Interviewer: The target is an IS5 family transposase from Corallococcus.

Target sequence: MLEPPSVHPGTSGRLGCKRGGRCNALGHSRGGFSSKVHALCTTQGQPLEVTLTPGQRGDVTEAEHLIQYAHGRALIADAGYDADHLVQAGRERGMRPVIAMNPTRKHHRRRNSRALYRLRIQVECMFHRLKRFRAVATRYEKTAINYLAVLHLACMMLWLD

Starting minibinder: QSLAEEMEMGFKVMDRMFKDMEKIMKIFGYKDEELKEEERFFKRDRNKFERNYLKVKKEEEERKNQ

Co-folded model of the target and the binder:
């Protein structure tokens, strides 16, 4: 079904293994067809889980599902994930929130570690790696849920590389 | 985190995602023959990965017992 990737292997092998193996990053990207791809990954950019929603759907609902697949002690995300119930759900799973705060909040959490927050880029890098697969990039699948199956296959290929 | 732990996480994620992909494809009418072909290719690579994991895990356990 999917062709193997025709991309060159990266040289970013072990960066962050000692520090980042205990953290999880959340993010989203456009999925096409007015949809949004949500992902949880390791701080080495390896996918732990992906979901697909309509583009207008709130990010926080999907994040609560995704953190069930987390393997680290920190949850890293941008301000689109700044919700008290997500923060609490992460803490109940033993994760420290490293989530950017909306500037309009009345009560701010403690300031995030800048070093940990910078690791959020890894979910963006993972999305770029996924889009190198032709079936992900070309979006031949006409339904969102078939596209999710293609995304799962591409994620498996990232682990196999 | 040890190398064996990273590999264990990887093959478990791959197994889960493959099962989810199969469920989706069946719902949308992919035939069993098509799914079996994809499963065969995936399992070959996945089983190789798991064998490497078991080797690494055994080596790590032997180091700890010394």
């Amino acid at each position: 079904m999917l062709e193997p990737p025709s991309v060159h292997p990266g040289t970013s092998g072990r960066l962050g293994c000692k520090r980042g193996g205990r953290c999880n990053a959340l993010g989203h990207s456009r999925g096409g067809f007015s949809s949004k791809v949500h992902a949880l990954c390791t701080t080495q950019g390896q996918p732990l889980e992906v979901t697909l929603t309509p583009g207008q759907r709130g990010d926080v609902t999907e994040a609560e599902h995704l953190i069930q697949y987390a393997h680290g002690r920190a949850l890293i995300a941008d301000a689109g994930y700044d919700a008290d119930h997500l923060v609490q759900a992460g803490r109940e799973r033993g994760m420290r929130p490293v989530i950017a705060m909306n500037p309009t909040r009345k009560h701010h959490r403690r300031r995030n570690s800048r070093a940990l927050y910078r690791l959020r880029i890894q979910v963006e890098c993972m999305f770029h790696r996924l889009k190198r697969f032709r079936a992900v990039a070309t979006r031949y699948e006409k339904t969102a849920i078939n596209y999710l199956a293609v995304l799962h296959l591409a994620c498996m290929m990232l682990w196999l590389d | 985190q040890s190398l064996a732990e990273e590999m264990e996480m990887g093959f478990k994620v791959m197994d889960r995602m493959f099962k989810d992909m199969e469920k989706i494809m069946k719902i949308f009418g992919y035939k069993d023959e098509e799914l079996k072909e994809e499963e065969r290719f995936f399992k070959r690579d996945r089983n190789k990965f798991e064998r490497n994991y078991l080797k690494v895990k055994k080596e790590e356990e032997e180091r700890k017992n010394q």

Designer: Every structure and binding outcome discussed here is computed rather than measured.

Interviewer: The first round is G10D+F28L. Binder Gly10 grazes target Trp159, and binder Phe28 rests on target Ile145 and Asn146. What happens?

Designer: A large predicted loss, with no reliable placement of the binder. Aspartate may fit poorly beside the tryptophan ring, but the two changes aren't separated here.

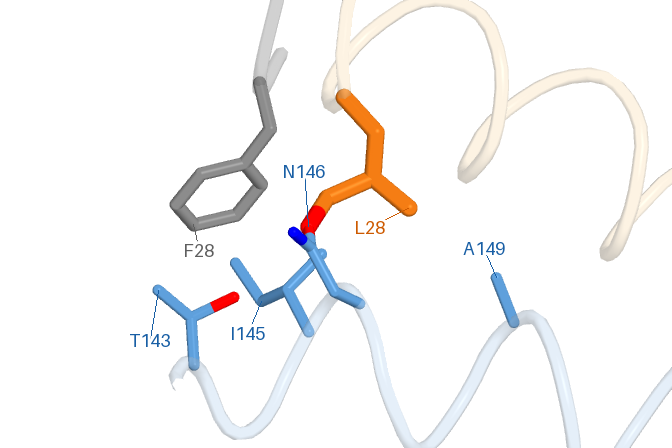
F28L near target Ile145 and Asn146, with the old side chain gray, the new one orange and target residues blue. In every panel, a dashed line is a polar contact in that particular model; the discussion ignores those that don't recur across predictions.

Interviewer: What about M9V+M14Q+F49L? Binder Met9 touches target Leu48, His71 and Trp159, Met14 meets target Met156, Trp159 and Leu160, and Phe49 brushes that same tryptophan.

Designer: It comes out far behind in the prediction, without a dependable pose. Shrinking two side chains and making another polar probably strips hydrophobic cover from around the tryptophan.

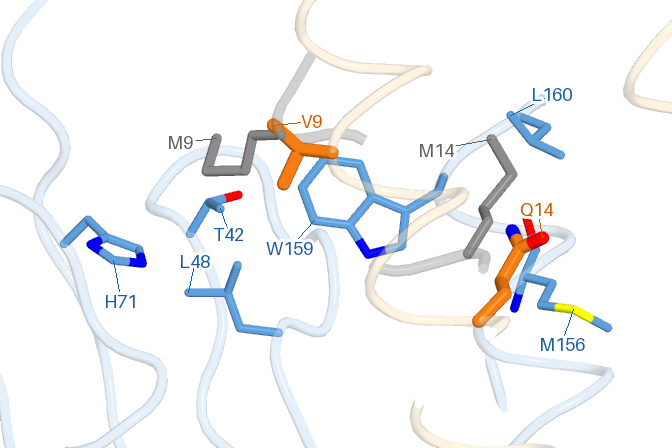
M9V+M14Q among target Leu48, His71, Met156, Trp159 and Leu160.

Interviewer: M9K+G10D+F18L changes two binder neighbors of target Trp159, plus Phe18, which leans on target Met156. How does it fare?

Designer: It is expected to hurt badly, and the binder's position becomes uncertain. Two new charges beside a largely nonpolar patch could be responsible.

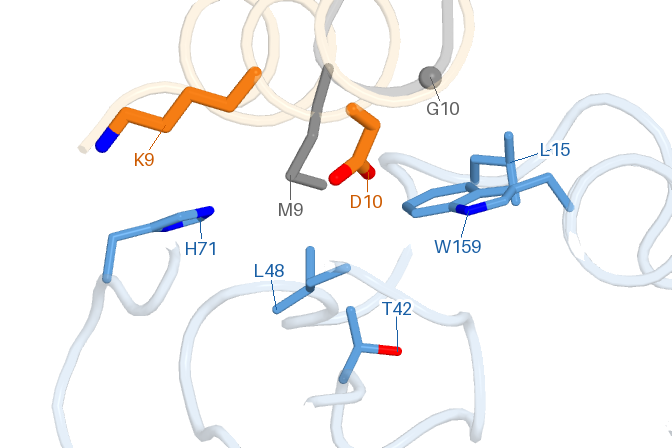
M9K+G10D beside target Leu48, His71 and Trp159.

Interviewer: And M9Q+F18R+F42M? Alongside binder Met9, it replaces both phenylalanines that touch target Met156.

Designer: This underperforms in silico and yields no trustworthy pose. Losing both rings may loosen the packing around that methionine, though no single change can be blamed.

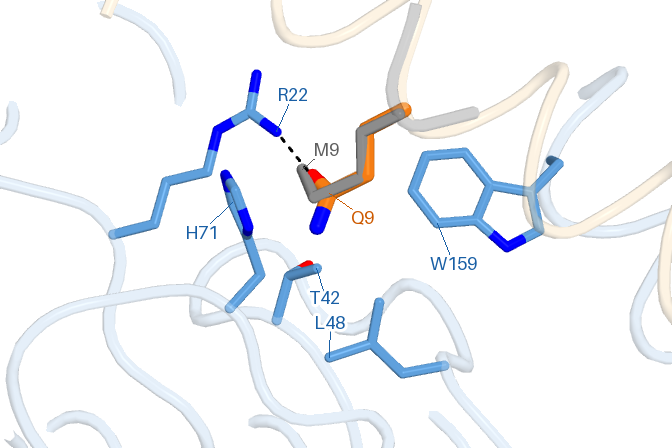
M9Q near target Leu48, His71 and Trp159.

Interviewer: Next is G10V+R16N. Binder Gly10 borders target Trp159. Binder Arg16 hydrogen-bonds to the target's Leu48 backbone, forms a salt bridge with its Glu49 and lies against its Tyr69.

Designer: The predicted loss is large, and no clear complex emerges. Asparagine lacks arginine's reach and charge, while valine may crowd the tryptophan, so either could contribute.

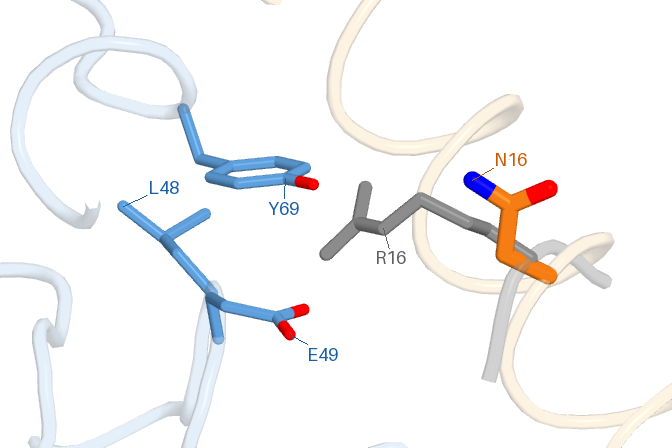
R16N with target Leu48, Glu49 and Tyr69.

Interviewer: How about M9K+V13K+F28N? Binder Met9 and Val13 share target Leu48 and Trp159, while Phe28, farther along the first helix, meets target Ile145 and Asn146.

Designer: It falls far behind in the prediction, with no settled pose. Polar replacements probably weaken hydrophobic packing at both ends of the interface.

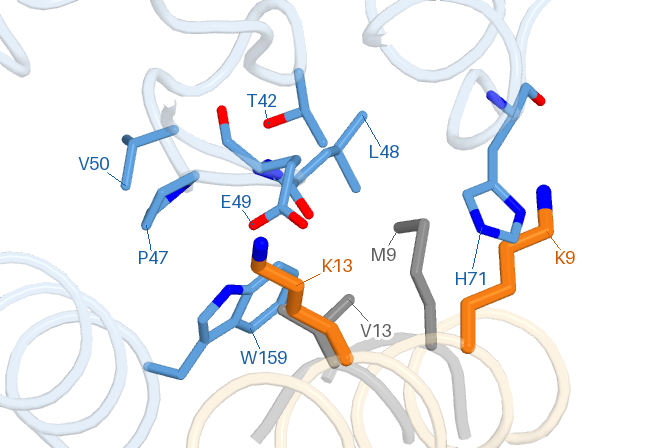
M9K+V13K overlaid on the earlier design's pose, near target Leu48, His71 and Trp159.

Interviewer: F42Y adds a hydroxyl to a ring on the binder's second helix that contacts target Met156. Does that matter?

Designer: The prediction is essentially level, so the starting design remains the current lead. Tyrosine keeps the contact, and binder Asp20 now touches target His152. The hydroxyl seems tolerated without adding anything useful.

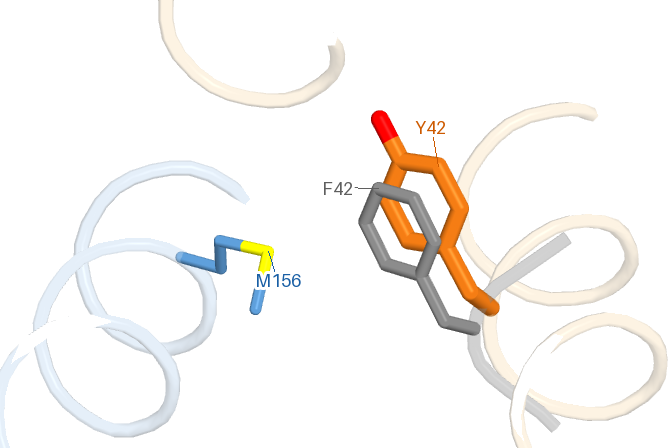
F42Y beside target Met156.

Interviewer: M9K+V13K+R16K puts lysine at three binder positions touching target Leu48, including the one paired with target Glu49. What follows?

Designer: It underperforms severely in silico, and the binder can't be placed reliably. Lysine preserves the charge at position 16, so I suspect the charges replacing hydrophobic residues, though arginine's hydrogen bonding may also be missed.

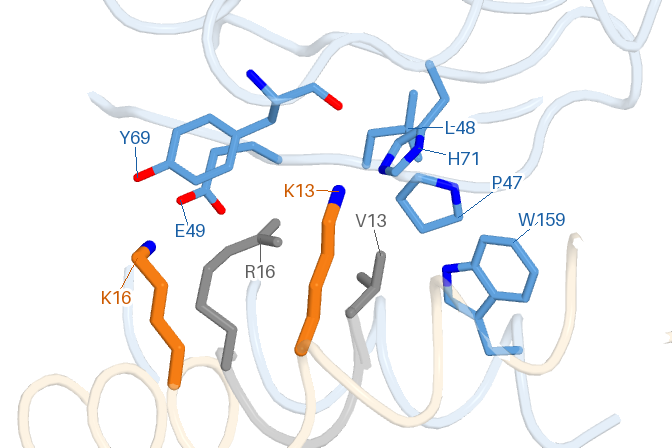
V13K+R16K overlaid on the earlier design's pose, near target Leu48, Glu49, Tyr69 and Trp159.

Interviewer: Then M17L+D45V. Binder Met17 sits among target Glu49, His152, Cys155 and Met156, and binder Asp45 touches target Leu160.

Designer: That is expected to hurt, and the pose is uncertain. Branched leucine may not fit where flexible methionine does, but the valine could also contribute.

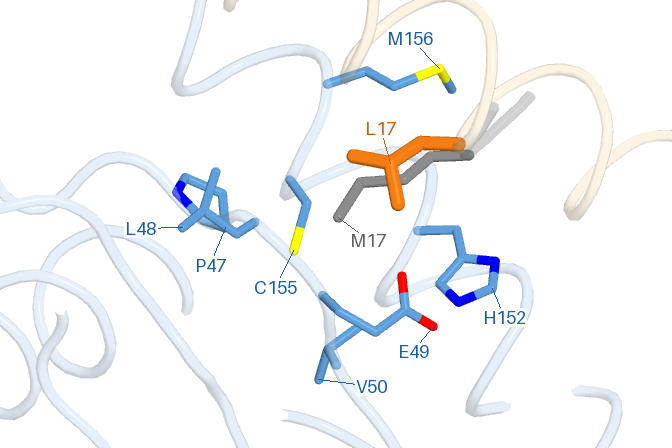
M17L among target Glu49, His152, Cys155 and Met156.

Interviewer: D20K reverses a charge. Binder Asp20 lies close to target Glu49, which is also negative. What is the result?

Designer: A large predicted gain, making this the current lead. Lys20 forms a salt bridge with target Glu49, hydrogen-bonds to target Tyr69 and rests against target His152. Replacing repulsion with attraction is the likely reason. Contacts shift elsewhere too, with binder Leu35 and Phe42 reaching target Leu153.

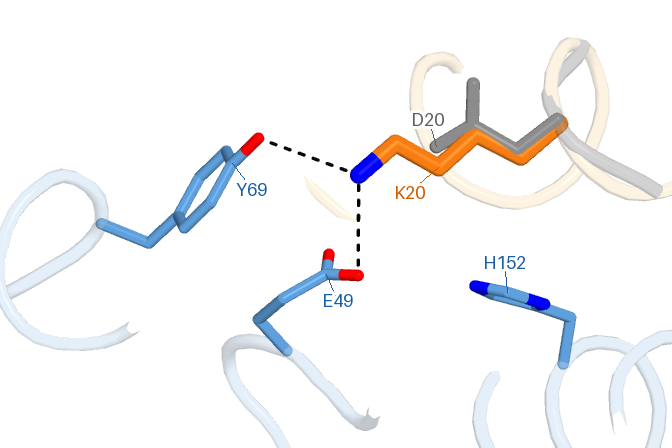
D20K with target Glu49, Tyr69 and His152.

Interviewer: On that background comes I24E+I27E. Binder Ile24 contacts target Ile145, Leu148 and Ala149, while Ile27 has no consistent partner.

Designer: The pair comes out ahead in the prediction and joins D20K in the current lead. Glu24 keeps those contacts and adds hydrogen bonds to target His152 and the target's Ala149 backbone, while Glu27 touches target Ile145. Glutamate's carbon stem plausibly preserves packing while its tip finds polar partners, although neither change is isolated.

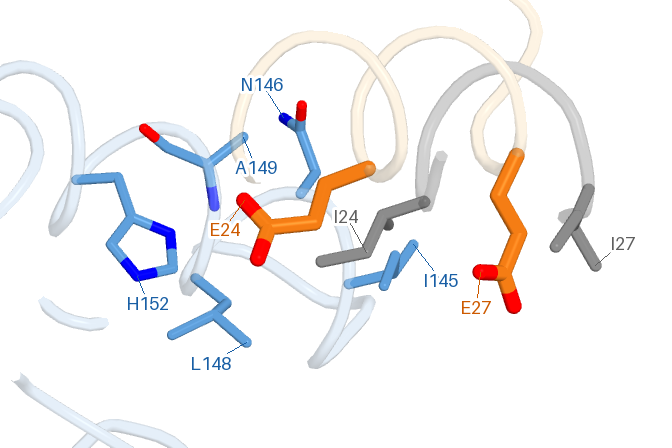
I24E+I27E near target Ile145, Leu148, Ala149 and His152.

Interviewer: What does V13M+M17I+E24S do? It alters binder Val13, on target Leu48 and Trp159, and binder Met17 and Glu24, which both reach target His152.

Designer: It is expected to hurt greatly, leaving no convincing pose. Serine is probably too short for glutamate's hydrogen bonds, and the reshaped hydrophobic side chains may fit poorly.

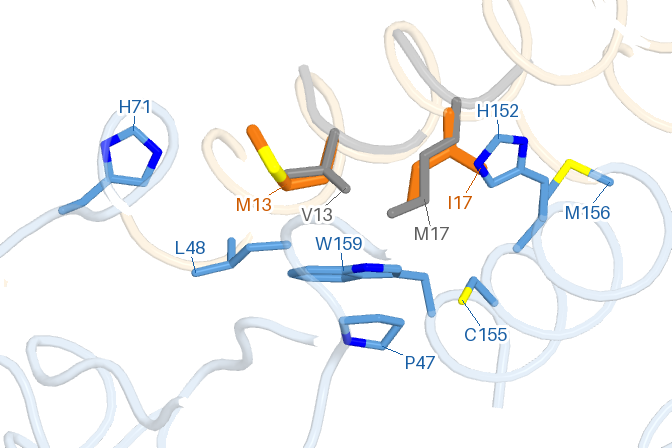
V13M+M17I near target Leu48, His152, Met156 and Trp159.

Interviewer: F11L+F18L+F28L turns three binder phenylalanines into leucines. Phe11 has no regular target contact, Phe18 touches target Met156, and Phe28 now meets target Thr143, Ile145 and Asn146.

Designer: This outperforms the current lead in silico, and all three are carried forward. Leu18 retains target Met156, and Leu28 retains target Ile145 and Asn146. Elsewhere, binder Asp32 gains a hydrogen bond to that asparagine, and binder Met9 reaches target Arg22. The leucines' own contacts don't explain the gain. It does suggest that the earlier losses involving F18L or F28L arose from the accompanying changes or the different background.

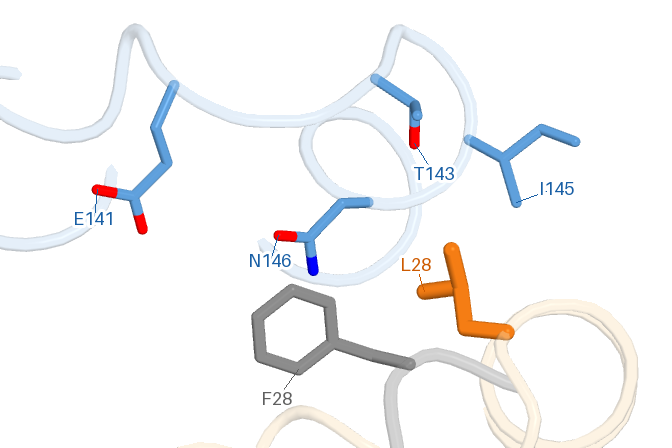
F28L beside target Thr143, Ile145 and Asn146.

Interviewer: What about V13R alone, where the binder's valine lies against target Leu48 and Trp159?

Designer: A large predicted loss, with no credible placement. This spot appears to need a compact hydrophobic side chain, consistent with the losses in rounds that put lysine or methionine there.

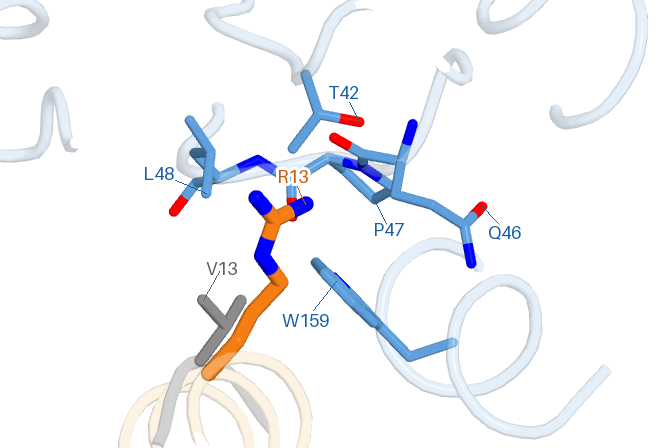
V13R overlaid on the earlier design's pose, near target Leu48 and Trp159.

Interviewer: And M9R+V13K? Both binder residues touch that same target pair, and Met9 also meets target Arg22 and His71.

Designer: It trails far behind in the prediction, its pose unresolved. Burying a charge at position 13 is again a plausible cause.

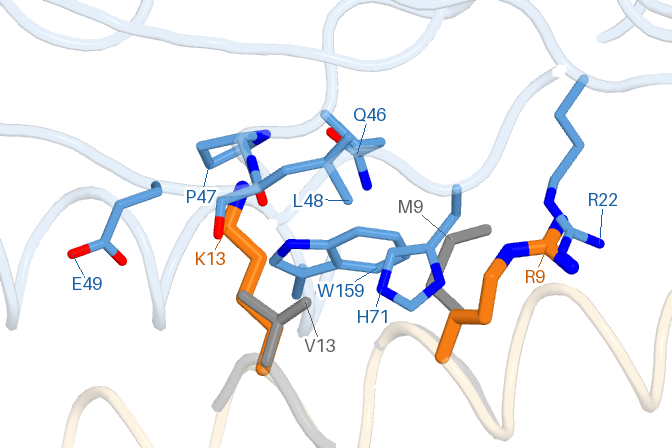
M9R+V13K overlaid on the earlier design's pose, near target Arg22, Leu48 and Trp159.

Interviewer: Next, G10A+M17I+E39Y. Binder Gly10 skims target Trp159, Met17 contacts target Glu49, His152, Cys155 and Met156, and Glu39 has no stable target contact.

Designer: It underperforms heavily in silico, with no reliable complex. Every round replacing Met17 with a branched residue has lost ground, which suggests a shape requirement, though other changes always come along.

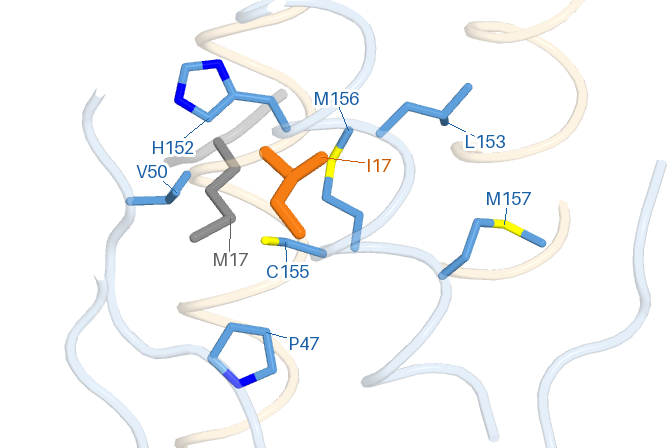
M17I overlaid on the earlier design's pose, near target His152, Cys155 and Met156.

Interviewer: How does L18Q+E24H+L28K fare? Binder Leu18 touches target Met156, Glu24 hydrogen-bonds to target Ala149 and His152, and Leu28 meets target Ile145 and Asn146.

Designer: The predicted loss is large, although the binder still docks. Gln18 keeps its contact, His24 hydrogen-bonds instead to target Asn146 and the target's Ile145 backbone, and Lys28 retains only that isoleucine. Binder Asp32 also loses its hydrogen bond. The new bonds may not compensate for the old ones and for the reduced hydrophobicity.

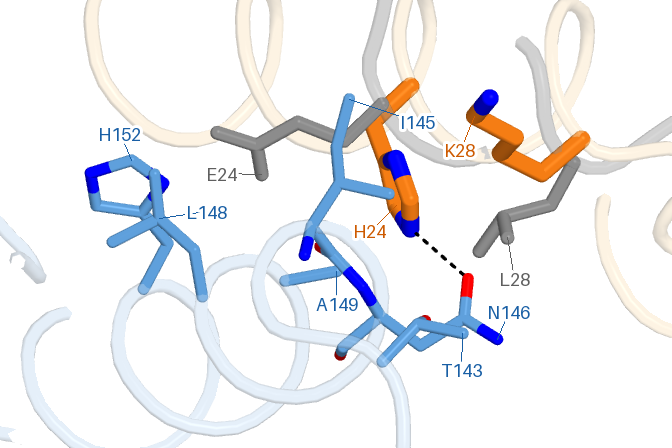
E24H+L28K near target Ile145, Asn146, Ala149 and His152.

Interviewer: Consider R16N+F42L. Binder Arg16 engages target Leu48, Glu49 and Tyr69, and Phe42 now covers target Leu153, Met156, Met157 and Leu160.

Designer: That is expected to hurt substantially, and no firm pose appears. Both rounds containing R16N fare badly, pointing toward the arginine's polar contacts, but leucine may also cover less of the target helix.

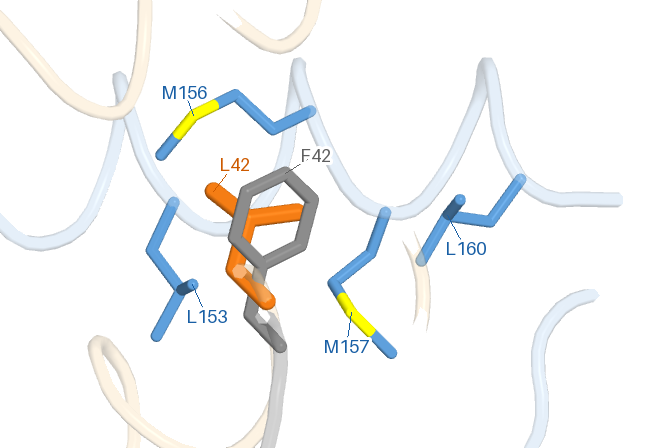
F42L overlaid on the earlier design's pose, near target Leu153, Met156, Met157 and Leu160.

Interviewer: And M9R alone, replacing the binder methionine that touches target Arg22, Leu48, His71 and Trp159?

Designer: It is about even in the prediction, so the current lead stays. Arg9 keeps target Leu48 but sits near the like charge of target Arg22. These contacts don't explain the tolerance. The result does implicate V13K in the M9R+V13K loss.

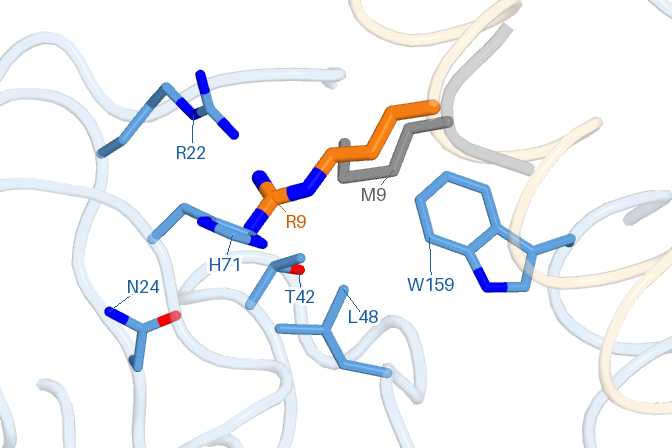
M9R near target Arg22, Leu48, His71 and Trp159.

Interviewer: Which design is best overall?

Designer: The one carrying F11L+F18L+D20K+I24E+I27E+F28L, which comes out far ahead of the start in the prediction and has a confidently modelled interface.

Final sequence: QSLAEEMEMGLKVMDRMLKKMEKEMKELGYKDEELKEEERFFKRDRNKFERNYLKVKKEEEERKNQ

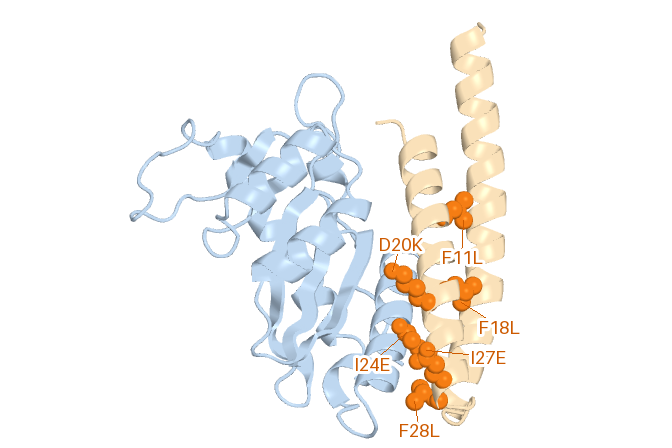
The final complex, with the target pale blue, the binder pale orange and side chains differing from the start as orange spheres.

Interviewer: What does this target want from a binder?

Designer: The predictions favor long, positive side chains at binder positions 16 and 20, facing target Glu49 and Tyr69. The evidence is cleanest for lysine at 20. They also favor a hydrophobic face, with compact Val13 against target Leu48 and Trp159, and binder Met14, Met17, Met21 and Phe42 around target Met156. Support for those methionines comes from contacts or combined changes only.

Farther along the binder, glutamate at 24 combines packing with a hydrogen bond to target His152, and leucine suffices at 18 and 28. Position 9 tolerates arginine, and position 42 tolerates tyrosine in the starting design.

The predictions argue most directly against a negative charge at 20 or a long, positive residue at 13. More tentatively, they disfavor branching at 17, shortening Arg16 and replacing Gly10 with anything larger.